The target is a Uma2 family endonuclease from Myxococcota.

Target sequence: MPSAAASKFTEAEYLALERASDRKHEFVDGAIVAMAGARPPHNILAANVTAVLVLLARSRGCVTMSGDQRVHVPSTRLYAYPDVTVACGERRYNDDQPPSLLNPTLLVEVTSETTEDFDRGAKFLHYQAIASLREYLIVSHREPRVDHYRRMDDGQWLLTTRIGGGAVDLPVLGGGVALPEVYEGVALDEGA

Starting minibinder: MTEEEKEKEKEYEERLEKYKKELEELAESLEEQEGPYEILSIEPFPQDPNQYTFPLRFKPKKK

Structure prediction before any mutation:
């Protein structure tokens, strides 16, 4: 959970800490935030979403990347590791070590107890600043629910939510993500 | 309507109201006085207990 009242760090300080650490941290609004270990529902959801997106992305000249790919948003100074990242066309990275992706096309966050409010609110404010970003998905660890932010051609955003069932259409990938496929094998109370 | 159908309708309405409140809270945070967005609409959505959408349209504010 990021804290606005915490000590403020520079990006250079974050990158130095991150290079020296054996754990991942995000950089949010000047705060360095350790990433907690994920519980089994989160991990299964992330794997299921990755599998669906790999298949969809291949037909569109896109690659799907795991939660170890850091994404950087220069205009807001964010460094994050989204649970799933899809990049279409030419991928651009900065000079970080390891490199951070600059131009994701689609991002997915699977919520956890500690990240849910941030994923649904403030994190979107960071991600929307990525000019290449077309779609942002938030997959709930609590119930079969997917929130879908879609960038429209006229500069607007459209947020839609599916709860219980159905599918989320992903125009950038020419297909959709069905909630039953995302939640296959997930016992939502298993990690409690 | 049977009693079972009345209970399912009540549960659907409670979930709908909860999500609508979440959406209204999100819209407020996006539009706060110095926030970066203008809320354009919150559209009605279908009453389907197995799936529904709450289309929220918004755009960046101009300087």
């Amino acid at each position: 959970m990021p804290s606005a009242a915490a000590s403020k760090f520079t990006e250079a300080e974050y990158l130095a800490l991150e290079r020296a650490s054996d754990r991942k941290h995000e950089f949010v609004d000047g705060a360095i935030v350790a990433m907690a270990g994920a519980r089994p529902p989160h991990n299964i959801l992330a794997a299921n979403v990755t599998a669906v997106l790999v298949l969809l992305a291949r037909s569109r000249g896109c690659v799907t990347m795991s939660g170890d790919q850091r994404v950087h948003v220069p205009s807001t100074r964010l460094y994050a590791y989204p649970d799933v990242t899809v990049a279409c066309g030419e991928r651009r990275y900065n000079d970080d070590q390891p490199p951070s992706l600059l131009n994701p096309t689609l991002l997915v966050e699977v919520t956890s107890e500690t990240t849910e409010d941030f994923d649904r609110g403030a994190k979107f404010l960071h991600y929307q600043a990525i000019a290449s970003l077309r779609e942002y998905l938030i997959v709930s660890h609590r119930e079969p629910r997917v929130d879908h932010y879609r960038r429209m051609d006229d500069g607007q955003w459209l947020l839609t939510t599916r709860i219980g069932g159905g599918a989320v259409d992903l125009p950038v990938l020419g297909g959709g993500v069905a909630l039953p496929e995302v939640y296959e094998g997930v016992a939502l109370d298993e990690g409690a | 309507m049977t009693e079972e159908e009345k209970e399912k309708e009540k549960e659907y309405e409670e979930r709908l109201e909860k999500y609508k409140k979440e959406l209204e809270e999100l819209a407020e945070s996006l539009e706060e006085q110095e926030g970066p967005y203008e809320i354009l609409s919150i559209e009605p959505f279908p009453q389907d207990p197995n799936q529904y959408t709450f289309p929220l349209r918004f755009k960046p504010k101009k300087k």

All structures and outcomes here come from comparing predicted complexes, so they are computed rather than measured.

## Candidate 1

Problem: The starting design is the first reference. Its helix residue L26 grazes target R120, G121, Y149 and L159. What does L26D do?

Solution: The mutation is computed to be unfavorable, and the binder has no reliable placement. A carboxylate probably pays too much for shedding water beside these largely nonpolar neighbours.

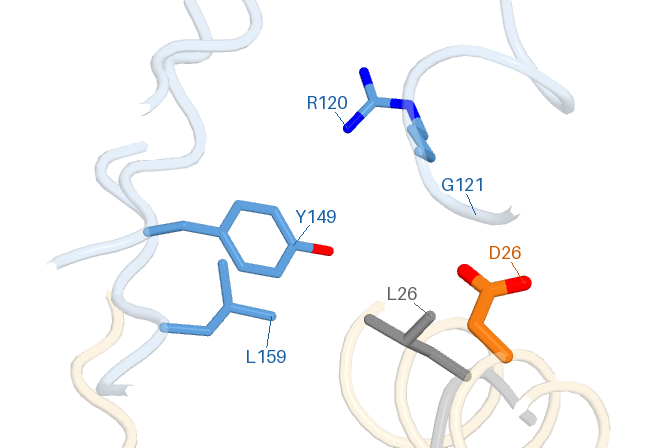
L26D near target R120, G121, Y149 and L159, with the old side chain gray, the new one orange and target residues blue. Throughout, dashed lines are the polar contacts of just the one model drawn; a bond that most other predictions lack is treated as absent in the text.

## Candidate 2

Problem: Binder Y52 rests on target I163, and R57 skims the target around Q156. F58 contacts target F124, Y149 and W157, also hydrogen bonding to the W157 backbone. How do the strand mutations Y52H, R57P and F58M fare?

Solution: They underperform in silico, leaving the binding mode uncertain. Proline lacks an amide hydrogen and may distort the strand, but its effect is not isolated.

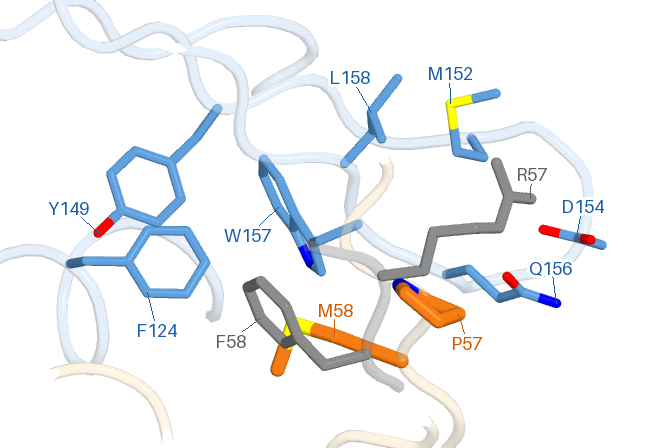
F58M and R57P near target F124, Y149, Q156 and W157.

## Candidate 3

Problem: In the binder's helix, Y19 touches target R145 and I163, and L30 touches target L125. Strand residue P55 brushes target L158 and L159. What follows from Y19F, L30Y and P55L?

Solution: The modelled interaction gets stronger, and this becomes the reference. F19 adds target T161, Y30 packs against and hydrogen bonds to the backbone of target G121 and A122, and L55 meets target Q156 and L158. Broader packing or a more regular strand could explain the shared gain.

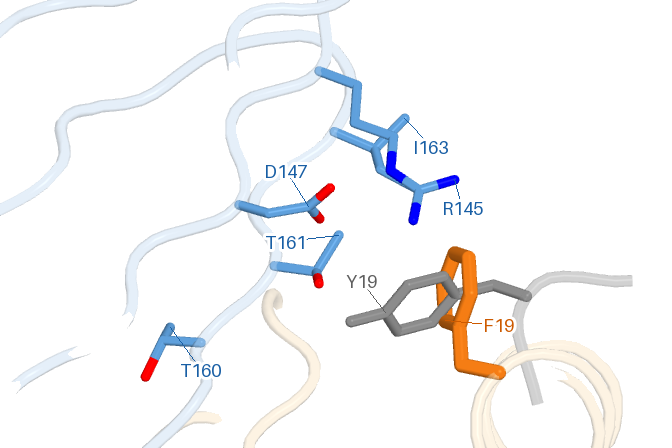
Y19F beside target R145, T161 and I163.

## Candidate 4

Problem: Binder helix residue E22 forms a salt bridge with target R145. Is E22D, with the same charge, equivalent?

Solution: It is predicted to bind more weakly. D22 holds no lasting contact, presumably because it is too short, and the bridge from binder D48 to target R162 also disappears.

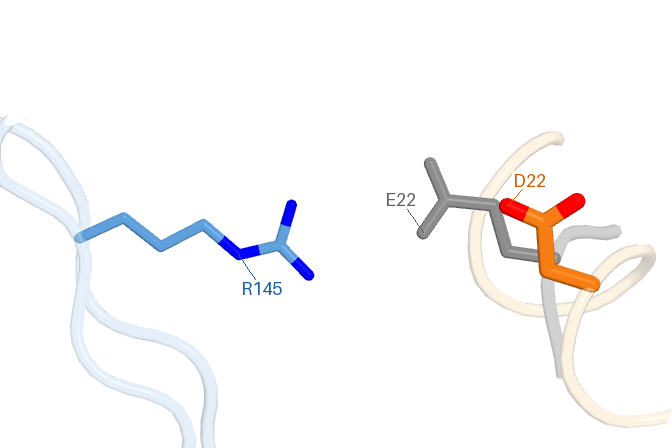
E22D with target R145.

## Candidate 5

Problem: Binder E22 still pairs with target R145 in the reference. What about E22V?

Solution: This is computed to be strongly unfavorable, with no dependable docking. Valine lacks both charge and reach, and like aspartate it suits a helix less than glutamate does, so folding may matter too.

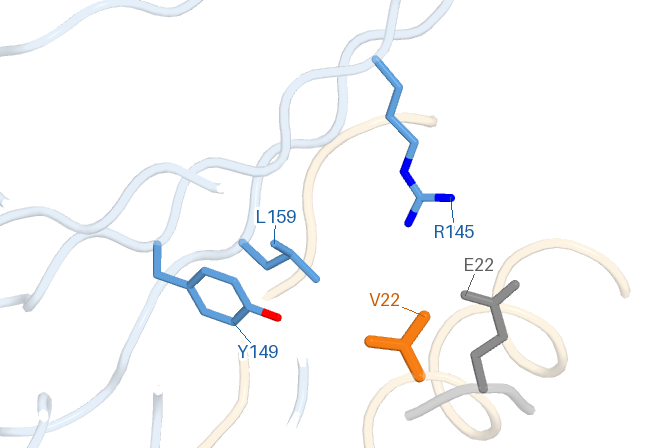
E22V near target R145, Y149 and L159.

## Candidate 6

Problem: Binder loop residue Q51 touches target T160 and hydrogen bonds to target R162. In the strand, F54 and L56 pair with the backbone of target L159 and W157, respectively, and both pack against L159. How do Q51S, F54V and L56W compare?

Solution: The candidate underperforms badly in silico and cannot be placed with confidence. Shrinking one strand side chain while enlarging another may spoil the fit, though no single mutation can be blamed.

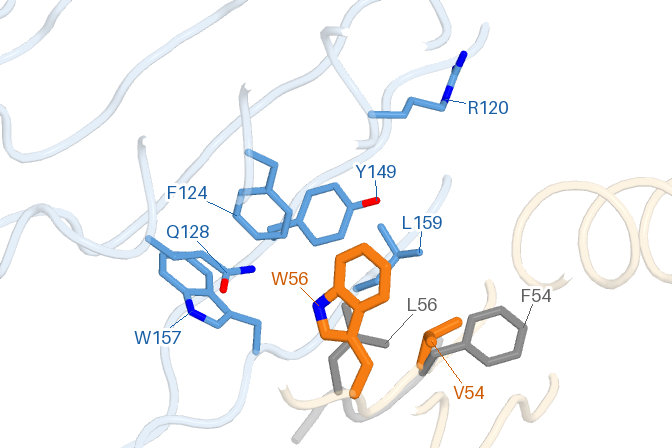
L56W and F54V near target F124, Y149, W157 and L159.

## Candidate 7

Problem: Binder N50 lies at the edge of target R162, to which Q51 hydrogen bonds. Binder F58 sits against target F124, L125, Q128 and W157. What do N50D, Q51A and F58L bring?

Solution: The candidate is predicted to bind much more tightly and becomes the reference. D50 stays marginal, A51 simply packs against R162, and L58 keeps F124, L125 and Q128. Binder P36 and Y37 gain target H126 and L125, respectively, and binder R57 hydrogen bonds to target Q156. The smaller side chains may let the binder settle closer, but the credit belongs to the set.

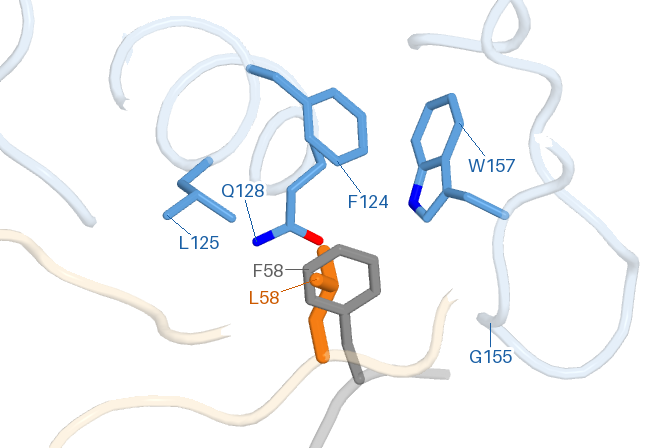
F58L among target F124, L125, Q128 and W157.

## Candidate 8

Problem: Binder L58 lies on target F124, L125 and Q128. What happens with L58E?

Solution: The modelled interaction gets far weaker. E58 finds no stable partner, and the binder shifts, pulling its F19 off target I163. The mostly hydrophobic patch probably cannot accommodate a charge.

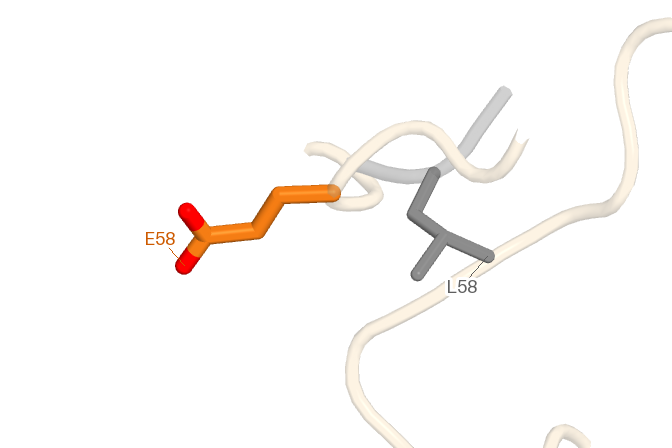
L58E, with no target residue near enough to be drawn.

## Candidate 9

Problem: In the binder's strands, E38 grazes target L125, Y52 pairs with the backbone of target T161, and L55 touches target Q156. How do E38R, Y52W and L55W fare?

Solution: Together they are computed to be highly unfavorable. R38 makes no persistent contact, W52 pairs with target I163 instead, and W55 lies on target L158. The binder moves, and its E34 loses a salt bridge to target K8. The bulky rings may displace the strand.

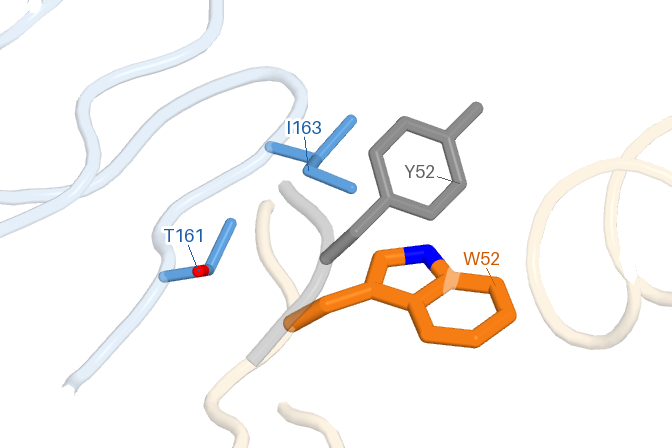
Y52W with target T161 and I163.

## Candidate 10

Problem: Binder F19 covers target R145, T161 and I163, loop residue P36 touches target T76 and H126, and E38 skims target L125. What is the effect of F19Y, P36R and E38L?

Solution: This candidate underperforms the reference in silico. Y19 retains only I163, R36 keeps T76 but trades H126 for a hydrogen bond to the backbone of target S75, and L38 has no regular partner. The new bond apparently does not repay the lost packing.

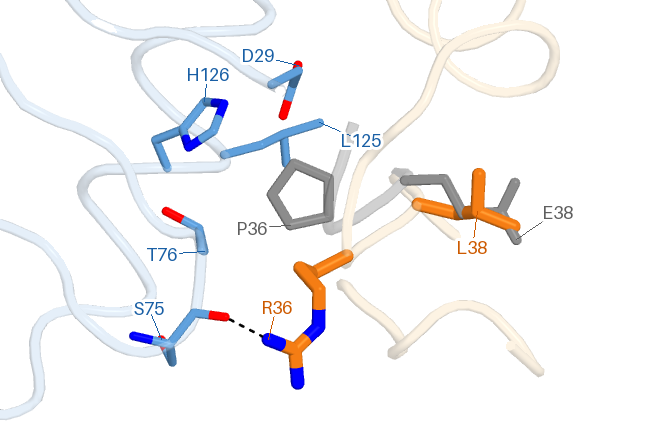
P36R and E38L near target S75, T76, L125 and H126.

## Candidate 11

Problem: Binder F19 contacts target R145, T161 and I163, Y30 hydrogen bonds to the backbone of target A122, and A51 touches target R162. What do F19Q, Y30F and A51E do?

Solution: Predicted binding is much weaker. Q19 hydrogen bonds to T161 but leaves R145 and I163, F30 packs without the hydrogen bond, and E51 gains a salt bridge to R162. Losing the ring at 19 is one plausible cost, although it is not tested alone.

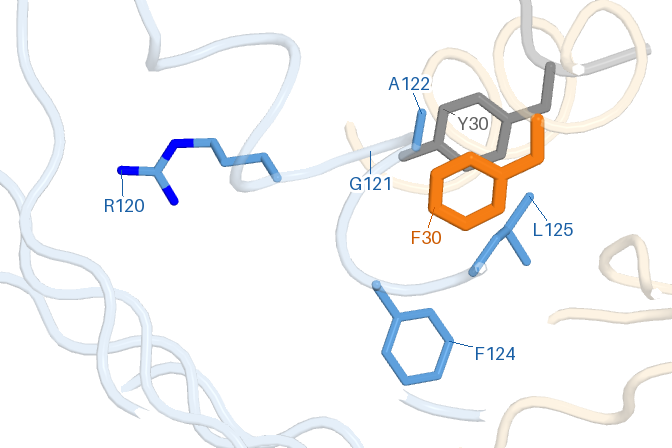
Y30F beside target G121, A122 and L125.

## Candidate 12

Problem: Binder L26 rests on target G121, strand residue I39 brushes target L125, and Y52 pairs with target T161. How does the combination L26F, I39L and Y52R perform?

Solution: The modelled interaction weakens sharply. F26 adds target R120, L39 makes no sustained contact, and R52 keeps the backbone pairing. Binder F19 and Y30 lose target I163 and A122, respectively, so the larger residue at 26 may be nudging the helix away.

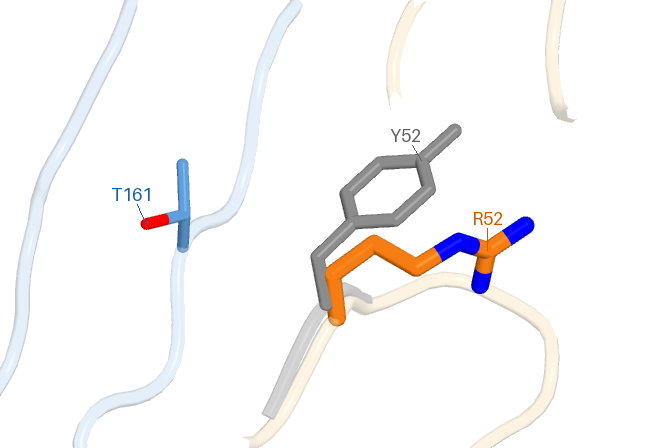
Y52R with target T161.

## Candidate 13

Problem: Binder Y30 packs against target G121, A122 and L125 and hydrogen bonds to the A122 backbone. What does Y30L, restoring the starting residue, do?

Solution: It outperforms in silico and becomes the reference. L30 covers the same residues without the hydrogen bond, and binder L58 gains target W157, while the bridge from binder E22 to target R145 lapses. Nonpolar fit seems to matter more here than the hydroxyl, so the tyrosine may not have driven the gain in candidate 3.

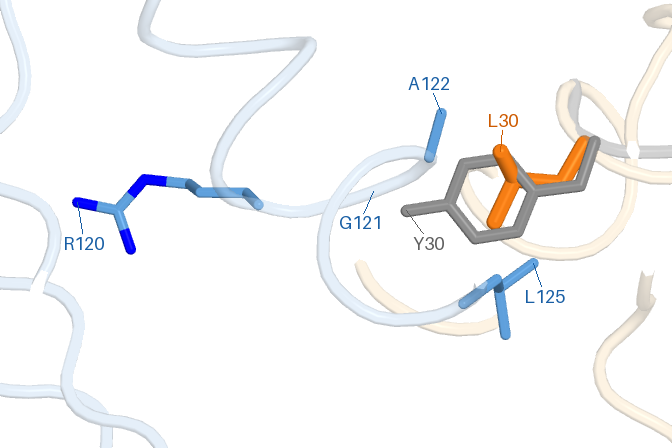
Y30L beside target G121, A122 and L125.

## Candidate 14

Problem: In a binder loop, E34 forms a salt bridge with target K8 and touches target D29, which binder G35 also grazes. Binder Y52 pairs with target T161. What comes of E34G, G35D and Y52V?

Solution: The result is computed to be very unfavorable. G34 loses its contacts, D35 puts a negative charge beside D29, and V52 keeps the backbone pairing. Replacing attraction with repulsion probably hurts, though V52 may contribute.

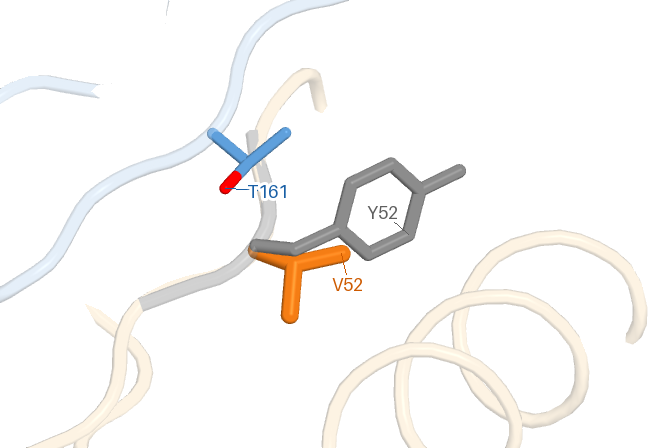
Y52V with target T161.

## Candidate 15

Problem: Binder L58 now touches target W157 as well as F124, L125 and Q128. How does L58E fare in this setting?

Solution: It is again predicted to bind far more weakly. E58 has no consistent contact, and the binder shifts, its L30 leaving target G121 and A122. The repeat supports the inference that this patch needs a nonpolar partner.

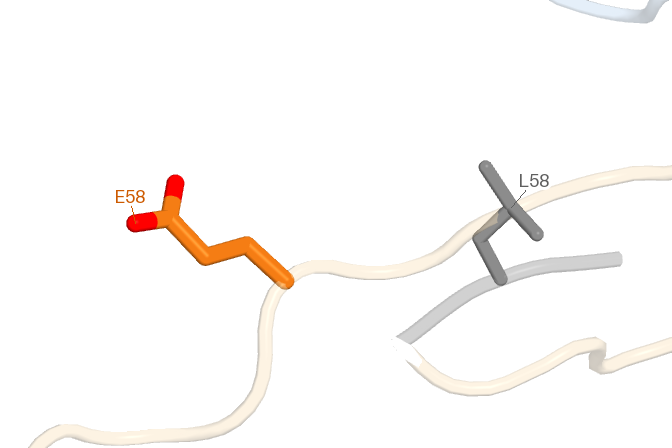
L58E, with no target residue within drawing range.

## What the target wants

The best design is candidate 13, carrying Y19F, N50D, Q51A, P55L and F58L. Its interface is confidently modelled, and it far outperforms the start in silico.

Final sequence: MTEEEKEKEKEYEERLEKFKKELEELAESLEEQEGPYEILSIEPFPQDPDAYTFLLRLKPKKK

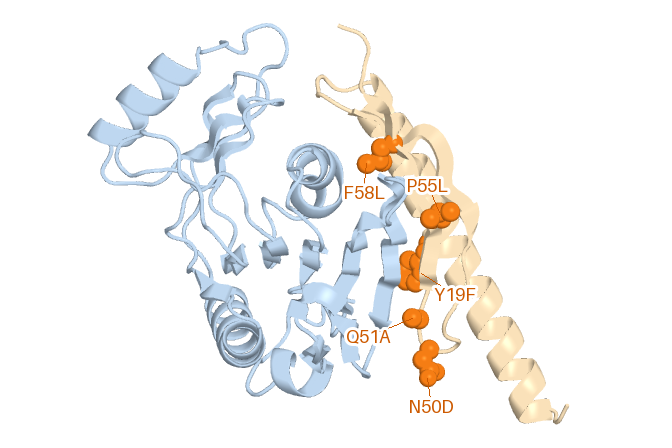
The final complex, with the target pale blue, the binder pale orange and side chains that differ from the start as orange spheres.

The predictions favor a binder strand whose residues 52, 54 and 56 pair with the backbone of target T161, L159 and W157. Beside it, they favor leucine at binder 58 on target F124, L125, Q128 and W157. The binder's helix supplies further nonpolar cover: phenylalanine at 19 on target T161 and I163, and leucines at 23, 26 and 30 across target L159, G121, A122 and L125.

Around this core, the favored design keeps binder P36 and Y37 against the target helix, and acidic E34 and D48 facing target K8 and R162. Glutamate is preferred to aspartate or valine at binder 22, although its salt bridge is absent from the final model.

The predictions disfavor acidic side chains at binder 26 and 58. Less certainly, since these come only in combinations, they disfavor proline or added tryptophans in the pairing strand and a negative charge beside target D29. Extra polar contacts are no guarantee of improvement when packing is lost.